Designing a minibinder against a Eucalyptus grandis NB-ARC domain-containing protein

Target, an NB-ARC domain-containing protein from Eucalyptus grandis: MKRVVEFEWIPHFPTLRSIKALHCEKMEEIIGGPPPYSPVEEISLQSLEVNDCNNMRRLFSHEWLLHLRNLQSIQVVGCKGMVEMISGAGQGQEESITTLYSTPSSFQPSSISLPKLKCLELLNLPWLKSICEVPISCNSMKELTVSKCPGLMRIPLQLRLCEIEELPHIWVEDEERWKTLMWDQTDAQALLQPYLRKGSPLFRKGCCSPNAIELLAKGRGLLRLCS

Starting binder: DRRRFRFRFRRRRFSSLSPEFEELVEPFLELLKKYFSSSKKFSLESEGSSSSNTVKFYFDDDDGGKSTIILTFEDNEVDIEYYST

In silico complex, binder last:
Amino acid sequence: MKRVVEFEWIPHFPTLRSIKALHCEKMEEIIGGPPPYSPVEEISLQSLEVNDCNNMRRLFSHEWLLHLRNLQSIQVVGCKGMVEMISGAGQGQEESITTLYSTPSSFQPSSISLPKLKCLELLNLPWLKSICEVPISCNSMKELTVSKCPGLMRIPLQLRLCEIEELPHIWVEDEERWKTLMWDQTDAQALLQPYLRKGSPLFRKGCCSPNAIELLAKGRGLLRLCS
Amino acid sequence: DRRRFRFRFRRRRFSSLSPEFEELVEPFLELLKKYFSSSKKFSLESEGSSSSNTVKFYFDDDDGGKSTIILTFEDNEVDIEYYST
């Protein structure tokens, strides 16, 4: 099975809360196919966790972001084949030549957002080069983790940094890694420096959430991680 | 043949599953038939209590591996877990 959700499955899960994929060696994406062209139904999915899926090339294409506005948490761990977390336009070979020759002065594409995303965790992704080709507005972000992702240099997230009350906390391996990250958002690196967390046991967070641990304990046969 | 998937969900009733969850599971079983070849079979089991409902789908991968899809219904919401070995 190459994907968890086909667009034909969506009407059958109006109350879908979470998707978790573990050791799915043949799985190449979470949501496949192009989204419906219109009208667009909003998907209830709140949490996405992908662990040790070595052929996972992407989670989904960026067109799906318009449908996934209820996402609150994304965790990707140990996916050795992932190069792009969110792929470009329909995975097509989008010709960027037209974009390069035309400098839009008055027209901007619609902003893409994950308005409820509070947590993004990227752990042990040795070949990851890109979170997303286009910038993503994440005005609810509370926690961003980037650890053991040596090829990831660009952070295309637009965060709410004008509110002094609660700026997001950032987890990276060390200050040298922090300095190598290039933020699309102006002044983000300087504004987020006081909220940088280092030397914390990030790997304990990447194993299981407290709710996932409690669920596993209660439902003994719910999950078999190894053969 | 370890590639036996047995479809056993033909009744409206799983013991102790909520009616809302049974309505979700039935159409999903029809979708699984669509994505598996007619020569493939899958099996399922259900586990229900007063606090949770779980349906597990077991099937063989083409290369002899095994896969499990777990649907859990709790608080009127559905969780999907995909696990492969």

All structures and binding outcomes here are computed predictions, not laboratory measurements.

Trial 1. What verdict would you give the binder substitutions Arg13Asn and Tyr82Val for binding the target?

Prediction: Favourable; binding goes up. Position 82 sits in the binder's fourth strand. Valine keeps the backbone hydrogen bonds to target Lys20 and Leu22 and still meets Val4, Cys24 and Met27, giving up Met1. As the pose shifts, binder Phe59 reaches target Met1 and binder Ile69 reaches target Trp9. A compact, strand-favouring residue may seat the binder better, but its effect cannot be separated from that of position 13, which makes no steady contact before or after. This design becomes the parent, on which further substitutions are made.

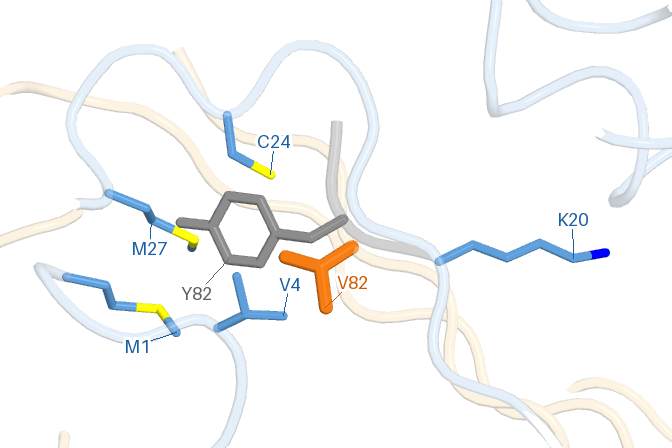
Tyr82Val near target Val4, Cys24 and Met27, with the old side chain gray, the new one orange and target residues blue. Only one of the repeated predictions is pictured each time, with dashes for its possible hydrogen bonds; the text goes by what most predictions agree on, which may be fewer bonds.

Trial 2. How is the thermodynamic favourability of binding affected by Leu24Asp?

Prediction: It goes down. Leucine, in the binder's second helix, grazes target His12 and Pro14, whereas aspartate holds no steady contact. A charged residue that forms helices poorly may be a bad replacement for a hydrophobic one at this edge. The parent stays.

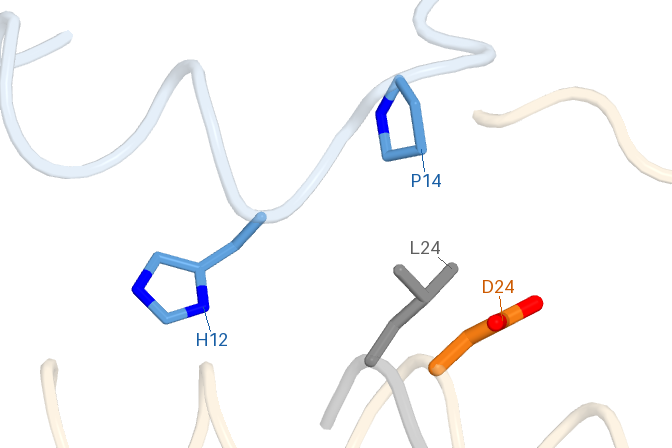
Leu24Asp beside target His12 and Pro14.

Trial 3. Does the Lys56Arg variant lose or gain affinity relative to the parent?

Prediction: Neither gain nor loss is expected. The substitution preserves a positive charge in the binder's second strand, and neither side chain engages the target steadily. It is not carried forward.

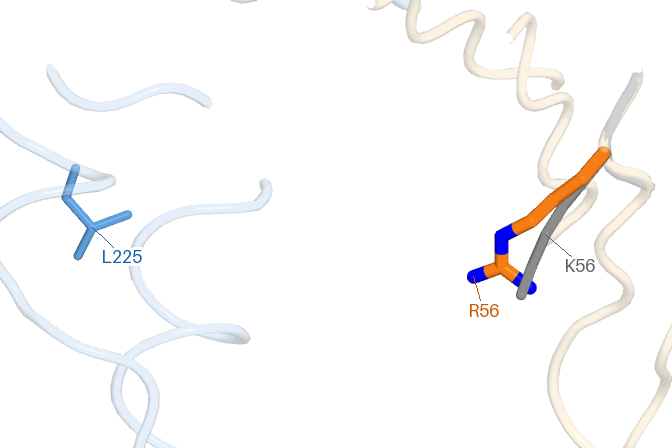
Lys56Arg with target Leu225.

Trial 4. Consider Glu74Val with Glu81Pro. Does the pair raise, lower or preserve binding?

Prediction: It lowers binding sharply, and the binder adopts a different pose. Binder Glu81 lies against target Lys20 and Leu22, and proline loses both. Proline lacks an amide hydrogen and may distort the strand that pairs with the target. Binder Val74 gains a backbone hydrogen bond to target Thr15 and closer contact with Arg17, but could still share the blame. Both are dropped.

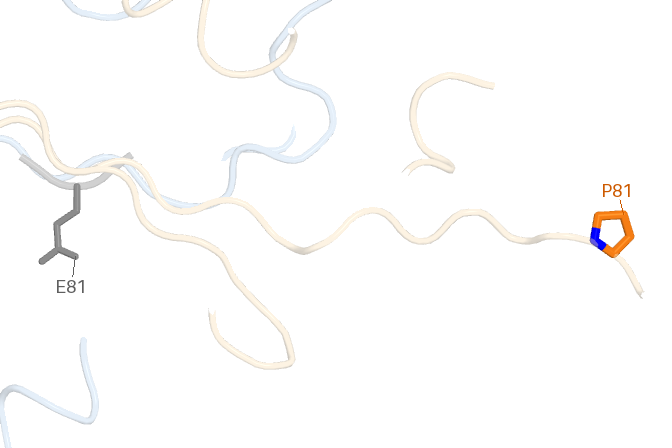
Glu81Pro, with the old binder laid onto the new pose and no target residue near enough to draw.

Trial 5. What is your verdict on Glu77Asp with Tyr83Thr?

Prediction: Unfavourable; binding goes down. Both sit in the binder's fourth strand. Aspartate retains the salt bridge to target Arg17. Tyrosine rests against target Leu22 and His23, while the smaller threonine only brushes Leu22 and Cys24. Losing the ring is a plausible cause, though it is not tested alone. The parent is kept.

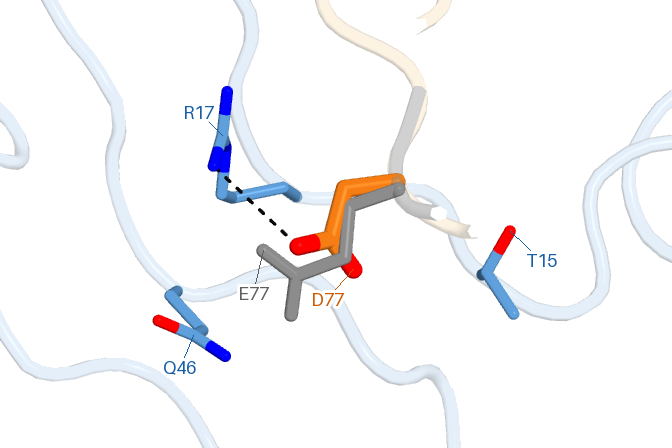
Glu77Asp among target Thr15, Arg17 and Gln46.

Trial 6. How do Phe28Trp and Tyr35Phe together affect the favourability of binding?

Prediction: It goes down. In the binder's second helix, Phe28 meets target Trp9 and Phe13; the bulkier tryptophan keeps Trp9 but trades Phe13 for His12. Without its hydroxyl, binder residue 35 only skims target Glu6. Binder Leu32 and Ile69 also leave target Trp9, suggesting a poorer fit around the target's aromatic patch. Neither substitution is retained.

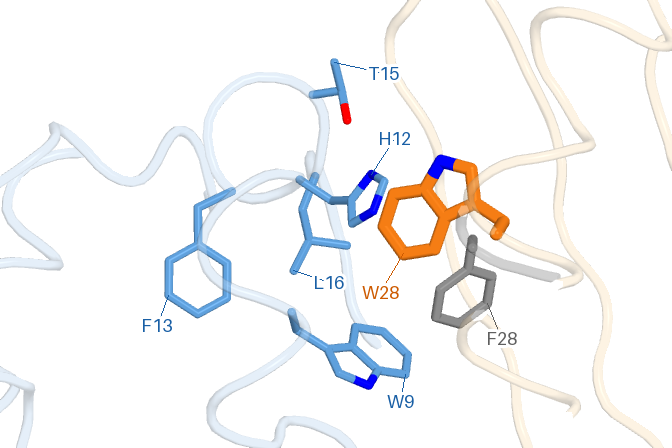
Phe28Trp facing target Trp9, His12 and Phe13.

Trial 7. Can you tell whether Leu32Ala with Tyr83Arg loses or gains affinity?

Prediction: It loses affinity. Binder Leu32 reaches from the second helix to target Trp9, a contact the short alanine does not make. Arginine at binder position 83 keeps target Leu22 but loses His23. Either loss of packing could account for the result, and the parent stands.

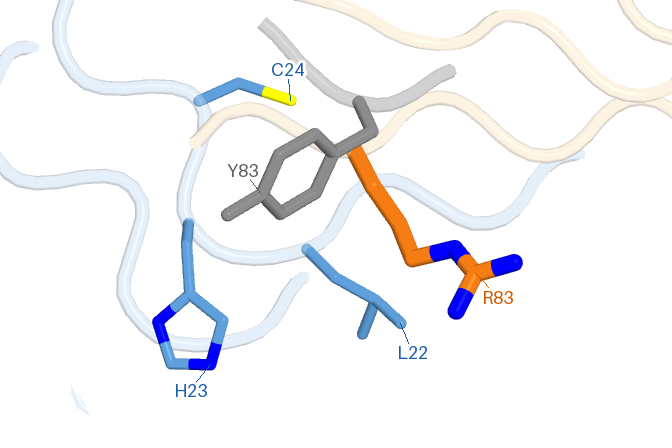
Tyr83Arg alongside target Leu22, His23 and Cys24.

Trial 8. Consider Lys56Ile with Ser84Asp. Is binding raised, lowered or preserved?

Prediction: It is lowered. Binder position 56 still has no steady contact. At the end of the fourth strand, aspartate stays against target Cys24 and bonds to the backbone of Glu25, but serine's backbone-to-backbone pairing with that residue is gone. A negative charge may be unwelcome so near a glutamate. Both are discarded.

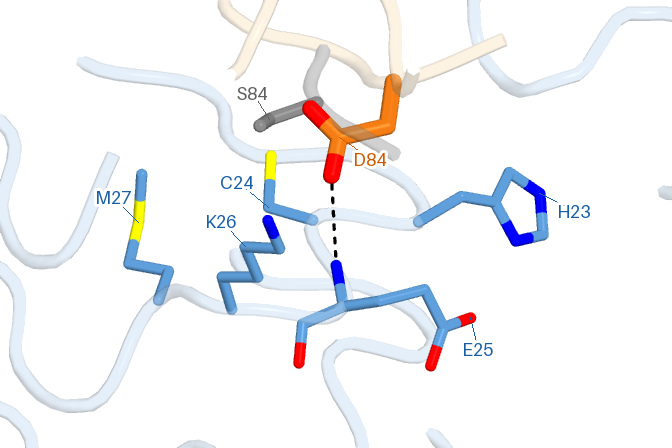
Ser84Asp near target Cys24, Glu25 and Lys26.

Trial 9. What verdict would you give Leu24Met with Gly65Met?

Prediction: Unfavourable; binding goes down. Binder position 24 loses its light touch on target His12 and Pro14. In a binder loop, Met65 settles against target Glu25 and Lys26, where glycine only grazed Lys26. That added contact apparently fails to offset the changes elsewhere, including binder Phe36 and Phe59 leaving target Met1. The parent is unchanged.

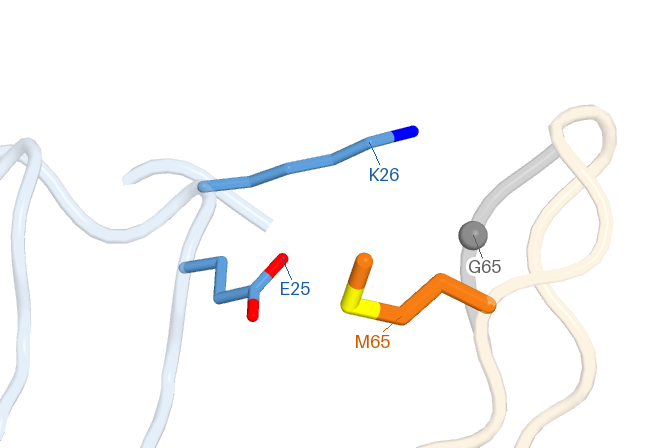
Gly65Met beside target Glu25 and Lys26.

Trial 10. How does the favourability of binding respond to Asp63Glu with Thr85Arg?

Prediction: It is essentially unaffected. Binder loop residue 63 exchanges its salt bridge to target Lys26 for a faint contact, which suggests the bridge is dispensable. At the binder's tip, arginine skims target His23, Glu25 and Lys26 just as threonine does. Neither is adopted.

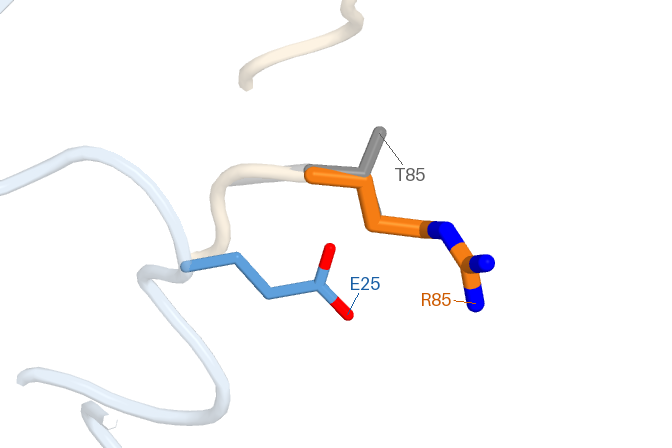
Thr85Arg near target Glu25.

Trial 11. Does a variant carrying Tyr58His and Glu74Met lose or gain affinity?

Prediction: It loses a great deal. Position 58, in the binder's second strand, has no steady contact either way. In the third strand, Glu74 lightly touches target Arg17 and methionine does not. The pose shifts and binder Ser84 lets go of target Cys24 and Glu25, but the substituted residues' own contacts do not explain so large a fall. The parent stays.

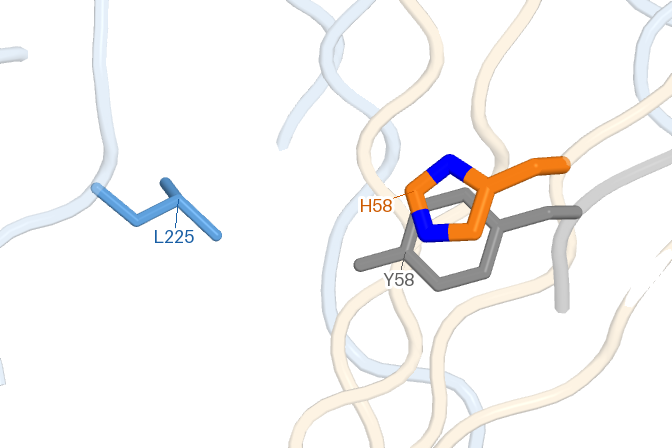
Tyr58His with target Leu225.

Trial 12. Consider Glu74Tyr alone. Does it raise, lower or preserve binding?

Prediction: It lowers binding greatly, even though tyrosine makes fuller contact with target Arg17. Valine, methionine and tyrosine all remove the charge at binder position 74, and all accompany large losses, with this trial isolating the position. A reasonable inference is that attraction to the arginine matters more than packing against it. Glu74 is kept.

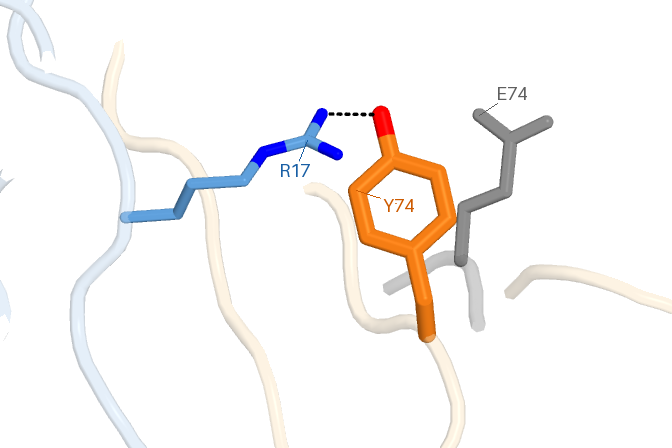
Glu74Tyr beside target Arg17.

Trial 13. What is your verdict on Gly65Asp?

Prediction: Unfavourable; binding goes down. Aspartate forms a salt bridge with target Lys26, but the pose shifts, and binder Ile69, Leu71 and Ser84 lose target Trp9, Phe13 and Cys24, respectively. As with methionine here, a local gain comes with losses elsewhere, perhaps because the loop needs glycine's flexibility. The parent stands.

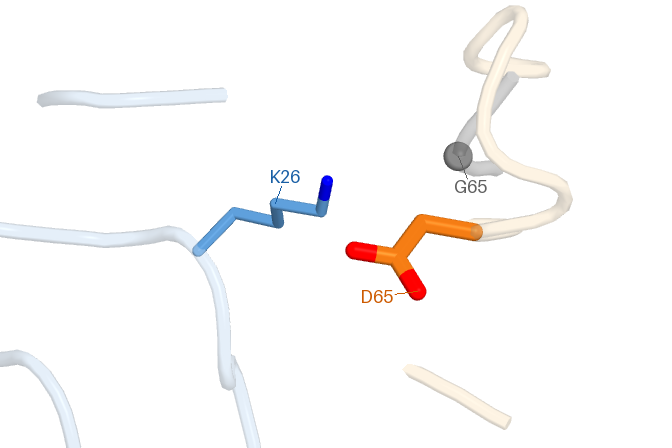
Gly65Asp beside target Lys26.

Trial 14. How is the thermodynamic favourability of binding affected by Gly64Lys?

Prediction: It goes up. This binder loop residue only brushes target Lys26 before and after, so the benefit appears indirect. In the shifted pose, binder Asp63 moves its salt bridge from target Lys26 to Lys2, and binder Tyr35 gains a hydrogen bond to the backbone of target Arg3. These may outweigh binder Phe36 and Phe59 leaving target Met1. The variant becomes the new parent.

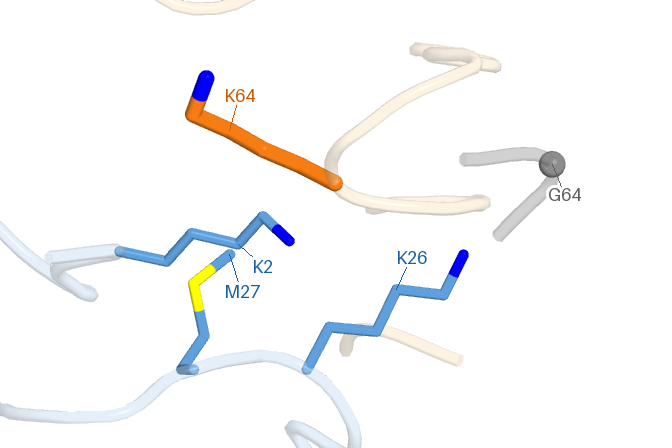
Gly64Lys near target Lys2, Lys26 and Met27, with the old binder laid onto the new pose.

Trial 15. Relative to this parent, does Glu45Ser with Val78Leu lose or gain affinity?

Prediction: It loses affinity. Position 45, in the binder's first strand, has no steady contact in either form. In the fourth strand, leucine keeps valine's backbone bonds to target Thr15 and Arg17 and its contact with Phe13, and adds Leu16. The extra bulk may nudge the binder aside, since the recently gained links to target Lys2 and Arg3 disappear. Neither is kept.

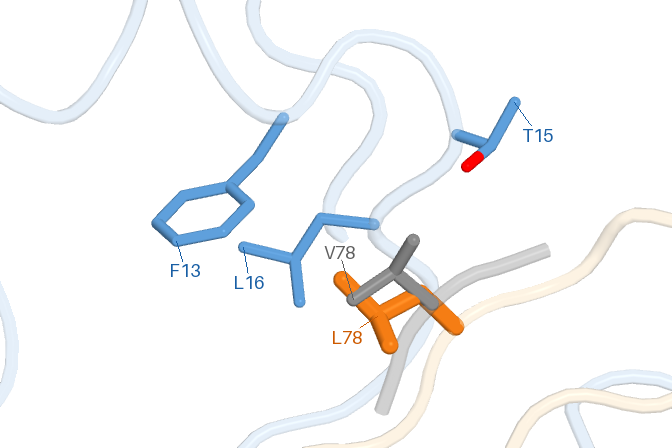
Val78Leu among target Phe13, Thr15 and Leu16.

Trial 16. Consider Leu31Asn with Ser38Gly. Is binding raised, lowered or preserved?

Prediction: It is lowered sharply. Leu31, in the binder's second helix, covers target Trp9 and His12, while asparagine meets only Trp9. A polar amide probably suits that aromatic surface poorly. Binder loop position 38 has no steady contact either way, though glycine could loosen the fold. Both are dropped.

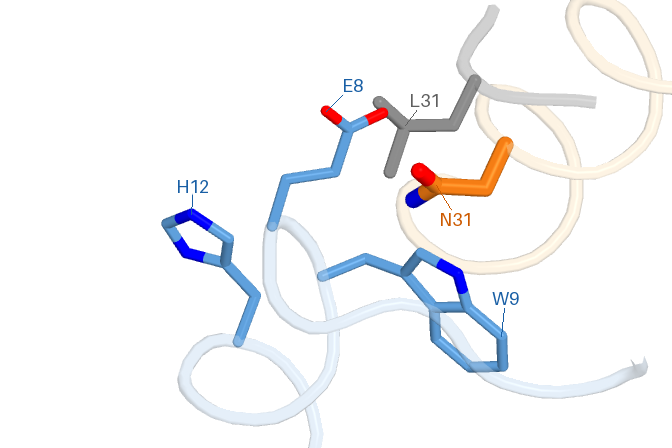
Leu31Asn facing target Glu8, Trp9 and His12.

Trial 17. What verdict would you give Val78His?

Prediction: Strongly unfavourable; binding falls steeply. Histidine loses valine's contact with target Phe13 and its backbone bonds to Thr15 and Arg17, and the binder takes a different pose. Together with the leucine variant, this suggests a snug hydrophobic site that resists extra bulk, especially polar bulk. Val78 stays.

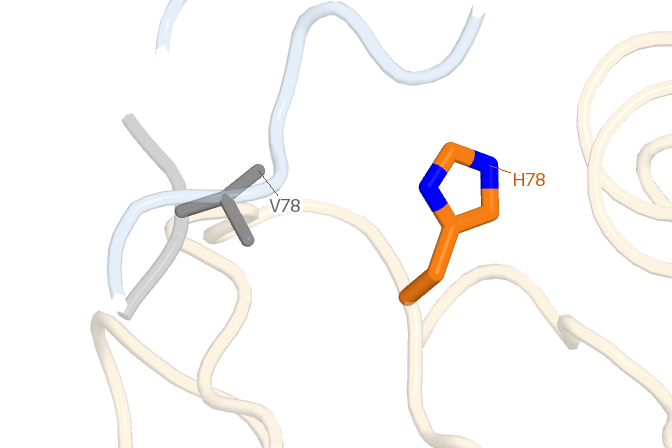
Val78His, with the old binder laid onto the new pose and no target residue near enough to draw.

Trial 18. How do Phe28Tyr and Ser84Asp together affect the favourability of binding?

Prediction: It drops a long way. Binder Tyr28 keeps target Phe13 and gains a hydrogen bond to Thr15, but loses Trp9. Binder Asp84 again gives up backbone pairing with target Glu25. The added hydroxyl may draw the ring out of place, though aspartate also appeared in an earlier loss and may contribute. Neither is carried forward.

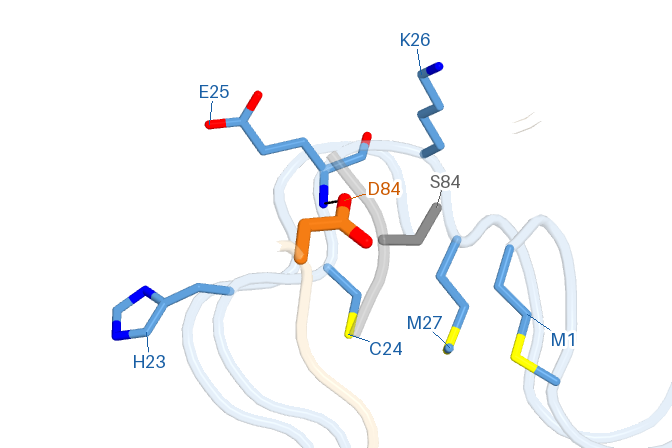
Ser84Asp near target Met1, Cys24, Glu25 and Lys26.

The best predicted design comes from trial 14 and carries Arg13Asn, Gly64Lys and Tyr82Val: DRRRFRFRFRRRNFSSLSPEFEELVEPFLELLKKYFSSSKKFSLESEGSSSSNTVKFYFDDDDKGKSTIILTFEDNEVDIEVYST

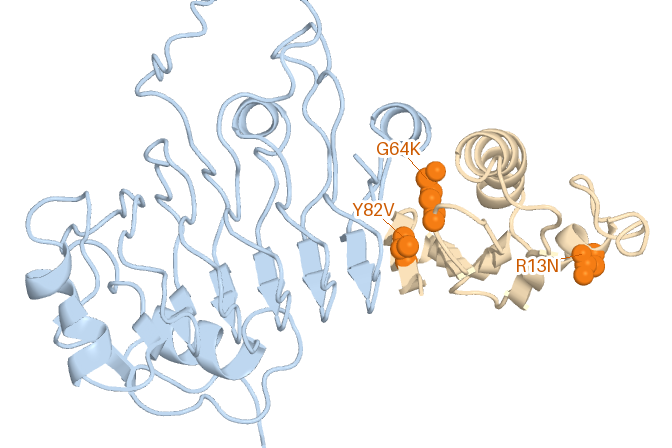
The final complex, with the target pale blue, the binder pale orange and side chains that differ from the start as orange spheres.

The predictions favour a binder whose fourth strand pairs with the target's backbone through positions 78, 80, 82 and 84. Compact hydrophobic side chains suit this strand: Val78 against target Phe13, Ile80 against target Phe13 and Leu16, and Val82 against target Val4 and Cys24. They also favour keeping binder Tyr83 over target Leu22, serine at 84, and acidic residues at 74, 77 and 79 around target Arg17, with Glu74 the one tested alone. From the second helix, binder Phe28, Leu31, Leu32 and Tyr35 supply hydrophobic cover for target Trp9 and its neighbours. In the binder's loop, lysine is preferred at 64 and glycine at 65.

The predictions disfavour aspartate at binder position 24, an uncharged residue at 74 and a bulky polar one at 78. On the weaker evidence of paired substitutions, they also argue against proline in the pairing strand, a larger ring at 28, polar or short replacements at 31 and 32, and aspartate at 84. A new local contact is best judged by what happens to the rest of the interface.